# Side-chain requirements for a minibinder against a *Blattabacterium* protein

A surface that mixes charged and oily groups poses a double problem: a binder must cover the nonpolar patches without leaving buried charges unpaired. The site studied here, on the nucleotide modification associated domain-containing protein of *Blattabacterium cuenoti*, combined helices rich in lysine, arginine and aliphatic residues with a partly hydrophobic loop. All structures and outcomes were computational predictions, untested by experiment.

Target sequence: MNNISIHVVINNCKKLFKTKLKNYDMSWKYIDNYSIIDLIIAKTIRIINIQKKGFQIVKEETIENTYMDVINYIIIIMIKLNINDNDKISYHDIIYIYTQKLEKICNIIEHKSQFEYVSLNQMLKNLLYLKNNKNKILSHELEEMAFKILYITILLYLIFKSMNINEEKNYYCKLENEL

Starting 76-residue minibinder: NKEELKKYIKMLFKLIKIIIKSIKKVIKLIKEIKEGGGDNEEKIEEIQLLIYEIKEDLEQAKLLIKEIRENIKEMN

Here is the predicted structure of the unmutated complex.
Amino acid sequence: MNNISIHVVINNCKKLFKTKLKNYDMSWKYIDNYSIIDLIIAKTIRIINIQKKGFQIVKEETIENTYMDVINYIIIIMIKLNINDNDKISYHDIIYIYTQKLEKICNIIEHKSQFEYVSLNQMLKNLLYLKNNKNKILSHELEEMAFKILYITILLYLIFKSMNINEEKNYYCKLENEL
Amino acid sequence: NKEELKKYIKMLFKLIKIIIKSIKKVIKLIKEIKEGGGDNEEKIEEIQLLIYEIKEDLEQAKLLIKEIRENIKEMN
Repeated sequence: MNNISIHVVINNCKKLFKTKLKNYDMSWKYIDNYSIIDLIIAKTIRIINIQKKGFQIVKEETIENTYMDVINYIIIIMIKLNINDNDKISYHDIIYIYTQKLEKICNIIEHKSQFEYVSLNQMLKNLLYLKNNKNKILSHELEEMAFKILYITILLYLIFKSMNINEEKNYYCKLENEL
Repeated sequence: NKEELKKYIKMLFKLIKIIIKSIKKVIKLIKEIKEGGGDNEEKIEEIQLLIYEIKEDLEQAKLLIKEIRENIKEMN
């Protein structure tokens, strides 16, 4: 069950990452990692707001696309921690590092028989910890926390995928009743 | 068209109400911190989350206004 779903999640994230790399190049190289964390927090709150308030105005910014954006931004932080600013790095090298990071976490999830409880609030708490303690956090600690947050995010996305058809129908009904 | 425009306008007013409520909560929490009373850490975290929520709600209001303008333009 989860093995088929995790491969779908991974393929969706890879496709989006490659598309954005082609369209926007490596624009993220010039953005501070903690500014990327701010963006991840904002996108996480967007998911919470859609589920809580029932608002989704722009179809291109769905919950699913938002999860994929968050996953890819977390991996971008990890990539940035592993490359040297002085080195020329190719698209092939970026995609290789991306794939290695994503395949590592996919392998962990595929081999687990039980999963711990995860929530968007837990994810936000970890993100706020990083934001509020940036002056105390070493690069390897940031990567370890990013990997932990990535694991939580992928599990939340898998849970979302398992609910997809009923959530869409309930979303439209909720909007009509509240308006 | 006309039904869709009416729906977006109602959503915008509801969203504005949510933003105002969130701002009032931030102001209340700031007043509680200034008056003292001990554990401010949870209140500071709540303020942080409300500020992120207000920013997201403002972005949604901006997009909703854009959709309203496009619907009015199409009717003309």

Binder helix 1 initially lay against target Lys53 and loop residue Phe55. Helix 2 ran from target Leu128 and Asn132, past Arg46 and Lys53, to Ile57 and Val58 in the loop. Each mutant was built on, and compared with, the best design at that point, called the template. All mutations were in the binder.

## 1. Leu63 to Glu

The predicted outcome of Leu63 to Glu was no real change in binding. Both side chains packed against target Val58, suggesting that the hydrocarbon stem of glutamate sufficed at this end of helix 2. Leucine was retained.

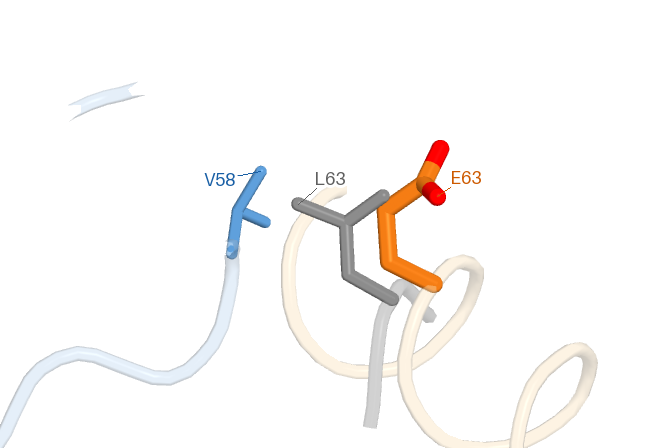
Leu63 to Glu beside target Val58, with the old side chain gray, the new one orange and target residues blue. The close-ups each come from a single predicted structure, whose polar contacts are dashed; the text goes by what most predictions agree on, which may be fewer bonds.

## 2. Leu49 to Gln

The Leu49 to Gln mutant showed reduced binding in the prediction and was discarded. Leucine had rested on target Leu128, whereas the mutant could not be placed reliably on the target. A polar amide was probably a poor partner for this aliphatic patch.

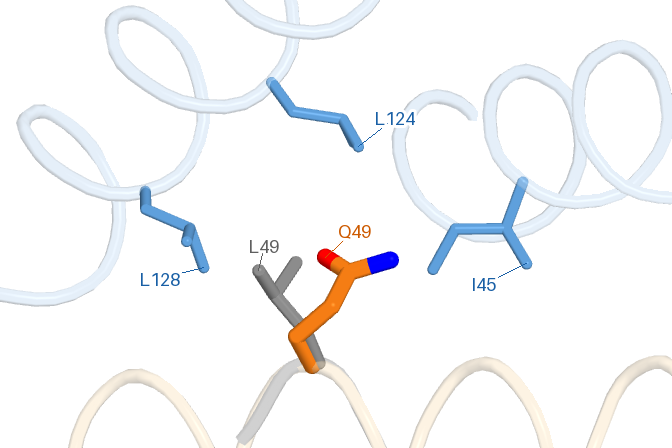
Leu49 to Gln, laid onto the template's pose, with target Ile45, Leu124 and Leu128.

## 3. Ile18 to Met and Glu45 to Asn

The mutant carrying Ile18 to Met and Glu45 to Asn was predicted to bind more tightly than the template, and replaced it. In helix 1, methionine packed on target Lys53 as isoleucine had. In helix 2, where glutamate had made no stable contact, asparagine lay against target Leu128 and hydrogen-bonded to target Asn132. Binder Gln48 also reached Leu128. The new contacts offered a plausible explanation, but neither mutation was tested alone.

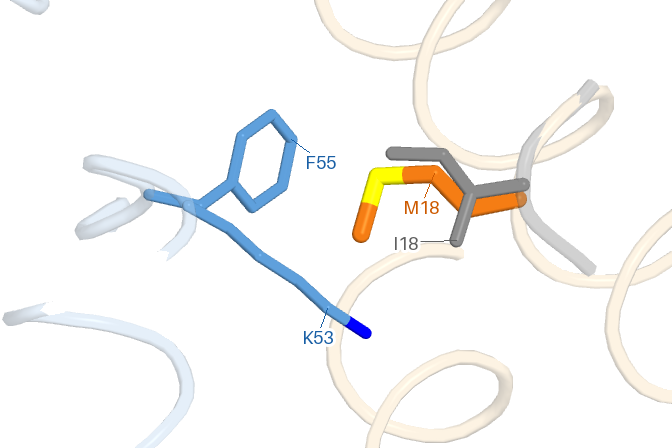
Ile18 to Met with target Lys53 and Phe55.

## 4. Met18 to Tyr

With Met18 to Tyr, modelled engagement with the target intensified greatly, and this mutant became the template. Both residues packed on target Lys53, so no new partner explained the gain. A flat aromatic ring may have covered the lysine's long hydrocarbon chain better than flexible methionine did.

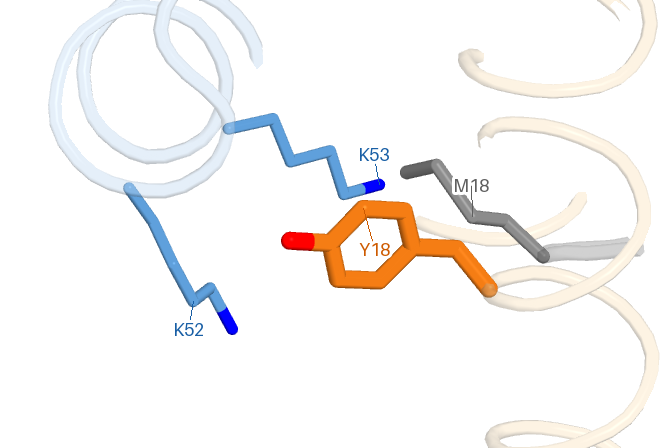
Met18 to Tyr with target Lys52 and Lys53.

## 5. Leu49 to Ile

The Leu49 to Ile mutation compromised predicted affinity and was not kept. In this template leucine touched both Leu124 and Leu128 of the target, but isoleucine reached only Leu128. Binder Glu53 also lost its salt bridge to target Lys53, and binder Asp57 its hydrogen bond to target Asn49. Since isoleucine is equally oily but branches nearer the backbone, shape appeared to matter as well as hydrophobicity.

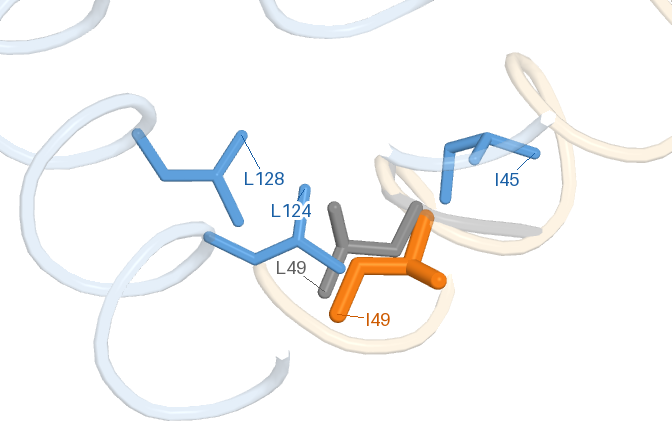
Leu49 to Ile with target Ile45, Leu124 and Leu128.

## 6. Gln60 to Glu

Gln60 to Glu resulted in a large loss of computed binding and was rejected. Glutamate preserved glutamine's packing on target Ile57 and added a salt bridge to target Arg46, while binder Glu53 lost its bridge to target Lys53. Another acid on this already acidic stretch of helix 2 may have disturbed the existing pairings.

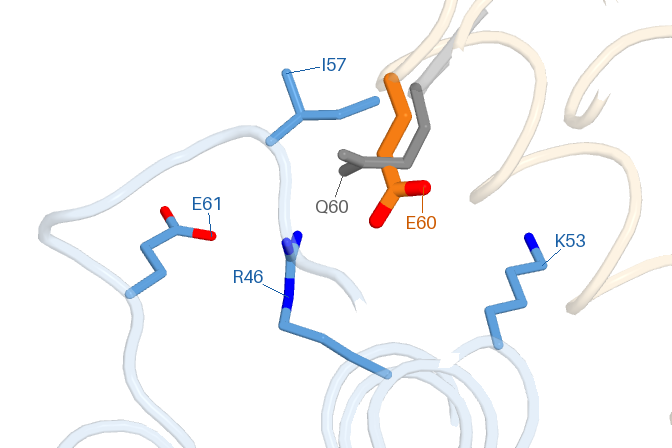
Gln60 to Glu with target Arg46, Lys53, Ile57 and Glu61.

## 7. Glu56 to Gln

The Glu56 to Gln mutant displayed weaker predicted binding, so glutamate stayed. Glutamate had packed on target Arg46 and formed a salt bridge with it. Glutamine kept the packing, touched target Ile45, and hydrogen-bonded to target Asn49 and the backbone of Ala42 and Arg46. Binder Lys14, Leu15 and Tyr52 also gained contacts, yet these neutral interactions apparently could not replace the charge pair.

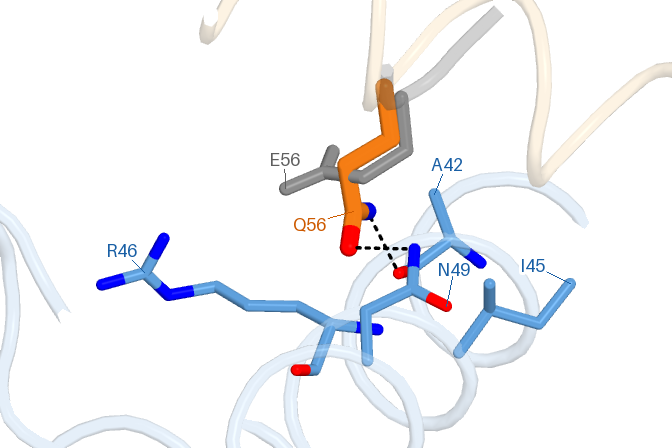
Glu56 to Gln with target Ala42, Ile45, Arg46 and Asn49.

## 8. Glu59 to Tyr

The Glu59 to Tyr mutant was expected to bind more tightly than the template and was carried forward. Glutamate had lacked a steady partner, whereas tyrosine packed against Glu61 in the target loop and hydrogen-bonded to it. Replacing an acid with a hydrogen-bond donor plausibly suited this acidic neighbour. The rest of the loop was also held more fully: binder Tyr18 reached target Phe55, binder Leu63 packed on target Ile57, and binder Gln60 bonded to the Ile57 backbone.

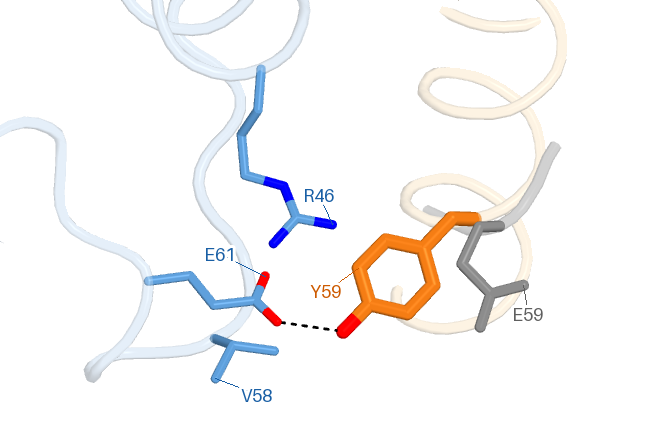
Glu59 to Tyr with target Arg46, Val58 and Glu61.

## 9. Tyr18 to Gln

After Tyr18 to Gln, predicted engagement faded sharply, and tyrosine was retained. The ring had spanned target Lys53 and Phe55; glutamine packed on and hydrogen-bonded to Lys53 but missed Phe55. Binder Lys14 also left Phe55, and the Glu53 salt bridge and Asp57 hydrogen bond of helix 2 disappeared. Position 18 seemed to need a broad surface more than a hydrogen bond.

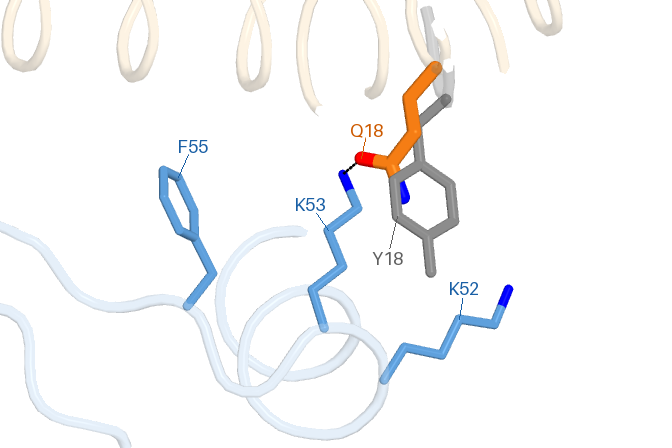
Tyr18 to Gln with target Lys52, Lys53 and Phe55.

## 10. Asn45 to Leu and Tyr52 to Phe

Together, Asn45 to Leu and Tyr52 to Phe lowered modelled affinity, and neither was adopted. Leucine still touched target Leu128 but could not hydrogen-bond to target Asn132. Phenylalanine packed on target Ile41 and Lys131 but, lacking the hydroxyl, gave up tyrosine's bonds to target Asp38 and Lys131. Binder Tyr18, Asp57 and Gln60 lost contacts too. The missing polar groups were a likely cause, though their shares could not be separated.

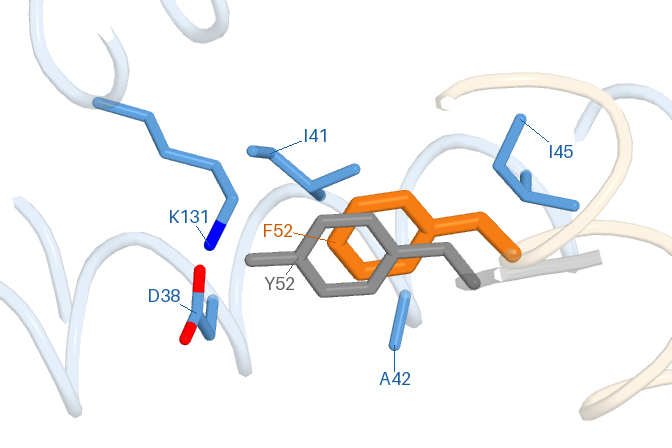
Tyr52 to Phe with target Asp38, Ile41 and Lys131.

## 11. Tyr52 to His and Asp57 to Ser

The outcome of Tyr52 to His with Asp57 to Ser was a large predicted loss of binding, and the pair was dropped. No dependable binding arrangement emerged. Histidine may have been too short to link target Asp38 and Lys131 as tyrosine had. Serine lacked the charge of aspartate, which had paired with target Lys53 while hydrogen-bonding to target Asn49. Either mutation, or both, could have been responsible.

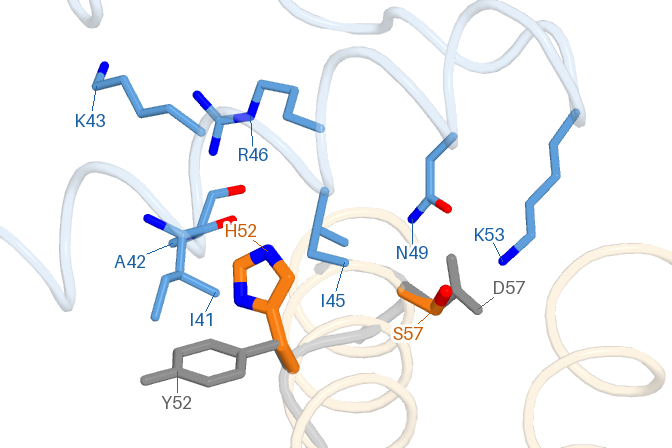
Tyr52 to His and Asp57 to Ser, laid onto the template's pose, with target residues including Ile41, Asn49 and Lys53.

## 12. Met11 to Gln and Glu53 to Ser

The mutant combining Met11 to Gln and Glu53 to Ser showed reduced computed binding and was set aside. Glutamine packed on target Phe55 as methionine had. Serine only grazed target Ile45, Asn49 and Lys53, forfeiting glutamate's salt bridge to the lysine. Binder Tyr18 and Gln60 also lost their hold on the loop. The broken charge pair was a reasonable suspect, but was not isolated.

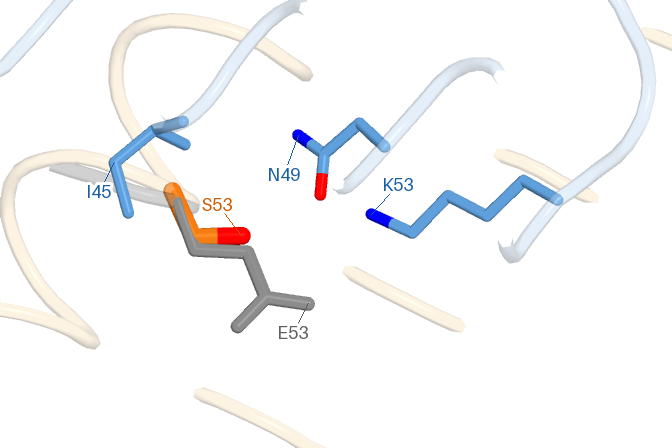
Glu53 to Ser with target Ile45, Asn49 and Lys53.

## 13. Asp57 to Asn

The Asp57 to Asn mutant was predicted to bind far less tightly than the template, which was therefore kept. Asparagine maintained the hydrogen bond to target Asn49 but not the salt bridge to target Lys53. Binder Lys14 and Tyr18 slipped off target Phe55, and binder Gln60 traded its backbone bond for packing. As the two side chains are nearly the same size, the result pointed to charge.

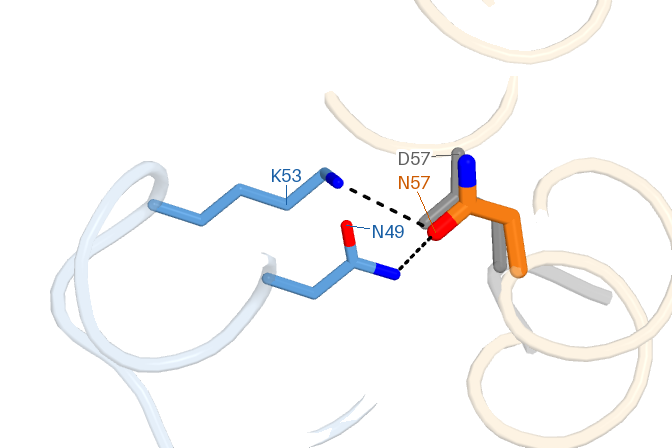
Asp57 to Asn with target Asn49 and Lys53.

## 14. Asp57 to Asn and Gln60 to Glu

With both Asp57 to Asn and Gln60 to Glu, modelled engagement declined, and the template stood. Asparagine again kept only the bond to target Asn49. Glu60 exchanged the backbone bond to target Ile57 for packing and bridged to target Lys53, while binder Glu53 switched to target Lys52. The loss was milder than with Asp57 to Asn alone, perhaps because Glu60 partly replaced the missing charge.

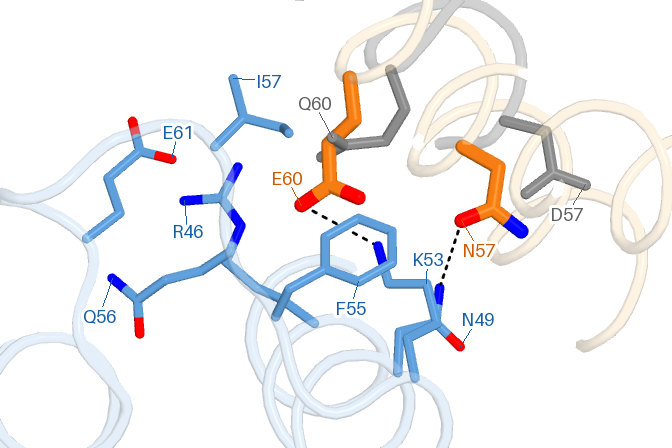
Asp57 to Asn and Gln60 to Glu with target residues including Asn49, Lys53 and Ile57.

## 15. Glu56 to Asp

The Glu56 to Asp mutation left predicted affinity essentially intact, and the template was unchanged. Aspartate preserved the packing and salt bridge with target Arg46. It also bonded to target Asn49, although binder Asp57 lost that partner and binder Tyr59 left target Glu61. Set beside the glutamine mutant, this suggested that charge mattered more than length at position 56.

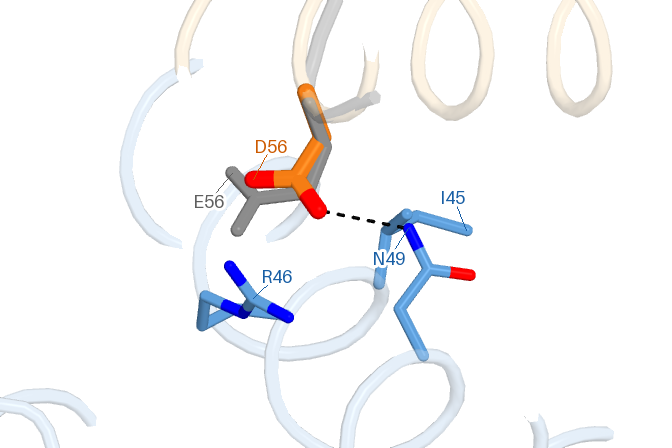
Glu56 to Asp with target Ile45, Arg46 and Asn49.

## 16. Met11 to Gln and Gln60 to Glu

Met11 to Gln with Gln60 to Glu produced a large loss of expected binding and was rejected. Gln11 stayed on target Phe55, but binder Lys14, Leu15 and Tyr18 all left it. Glu60 bridged to target Arg46 and Lys53 and packed on target Ile57, without glutamine's backbone bond; a carboxylate cannot donate to a carbonyl as an amide can. Gln60 to Glu alone had fared similarly on an earlier template, so it may have sufficed to cause the loss.

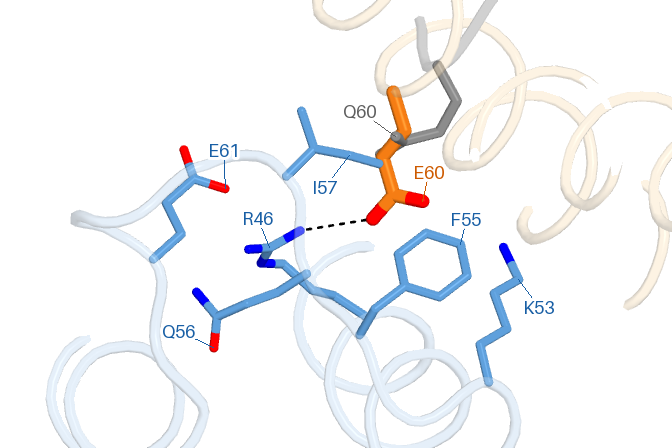
Gln60 to Glu with target residues including Arg46, Lys53, Phe55 and Ile57.

## 17. Leu15 to Tyr and Gln60 to Ala

The mutant with Leu15 to Tyr and Gln60 to Ala showed greatly reduced binding in the prediction and was discarded. Tyr15 packed on target Lys53 instead of leucine's partner, Phe55, which binder Lys14 and Tyr18 also released. Alanine touched target Ile57 but had no side-chain group to bond with its backbone. Both mutations plausibly loosened the grip on the loop, in unknown proportions.

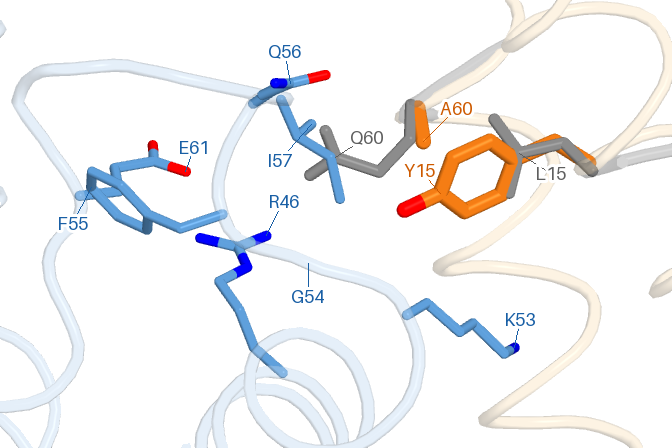
Leu15 to Tyr and Gln60 to Ala with target residues including Lys53, Phe55 and Ile57.

## The best design and the requirements of the site

The best design was the template established by mutant 8, differing from the start by Ile18 to Tyr, Glu45 to Asn and Glu59 to Tyr. It was predicted to bind far better than the starting design, through a confidently modelled interface.

Final sequence: NKEELKKYIKMLFKLIKYIIKSIKKVIKLIKEIKEGGGDNEEKINEIQLLIYEIKEDLYQAKLLIKEIRENIKEMN

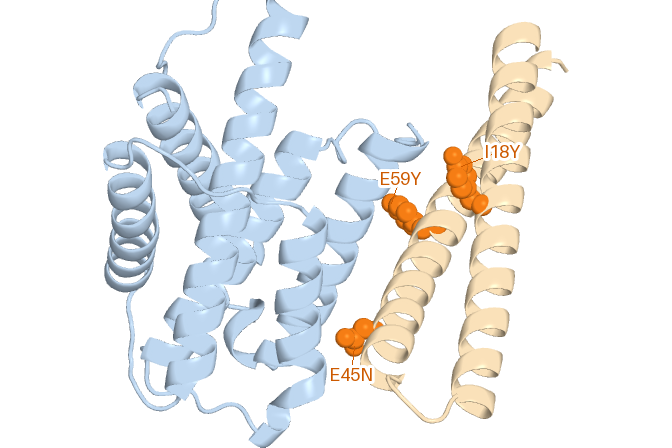
The final complex, with the target pale blue, the binder pale orange and side chains differing from the start as orange spheres.

At the centre of the site, the predictions favored acids: binder Asp57 against target Lys53, and glutamate or aspartate at position 56 against target Arg46. Binder Glu53 also paired with Lys53, though it was never mutated alone.

On one flank, they favored leucine at position 49 for target Leu124 and Leu128. Evidence from double mutants supported binder Asn45 for target Asn132, and binder Tyr52 for target Asp38 and Lys131. On the other flank, they favored tyrosine at position 18 across target Lys53 and Phe55, tyrosine at 59 beside target Glu61, and neutral glutamine at 60 against the target Ile57 backbone. Binder Met11, Lys14 and Leu15 completed the cover of Phe55, while position 63 tolerated glutamate on the starting design.

The changes to avoid, according to the predictions, were neutralising positions 56 or 57, placing glutamine at 18, substituting glutamine or isoleucine at 49, and adding an acid at 60, even where it formed new salt bridges.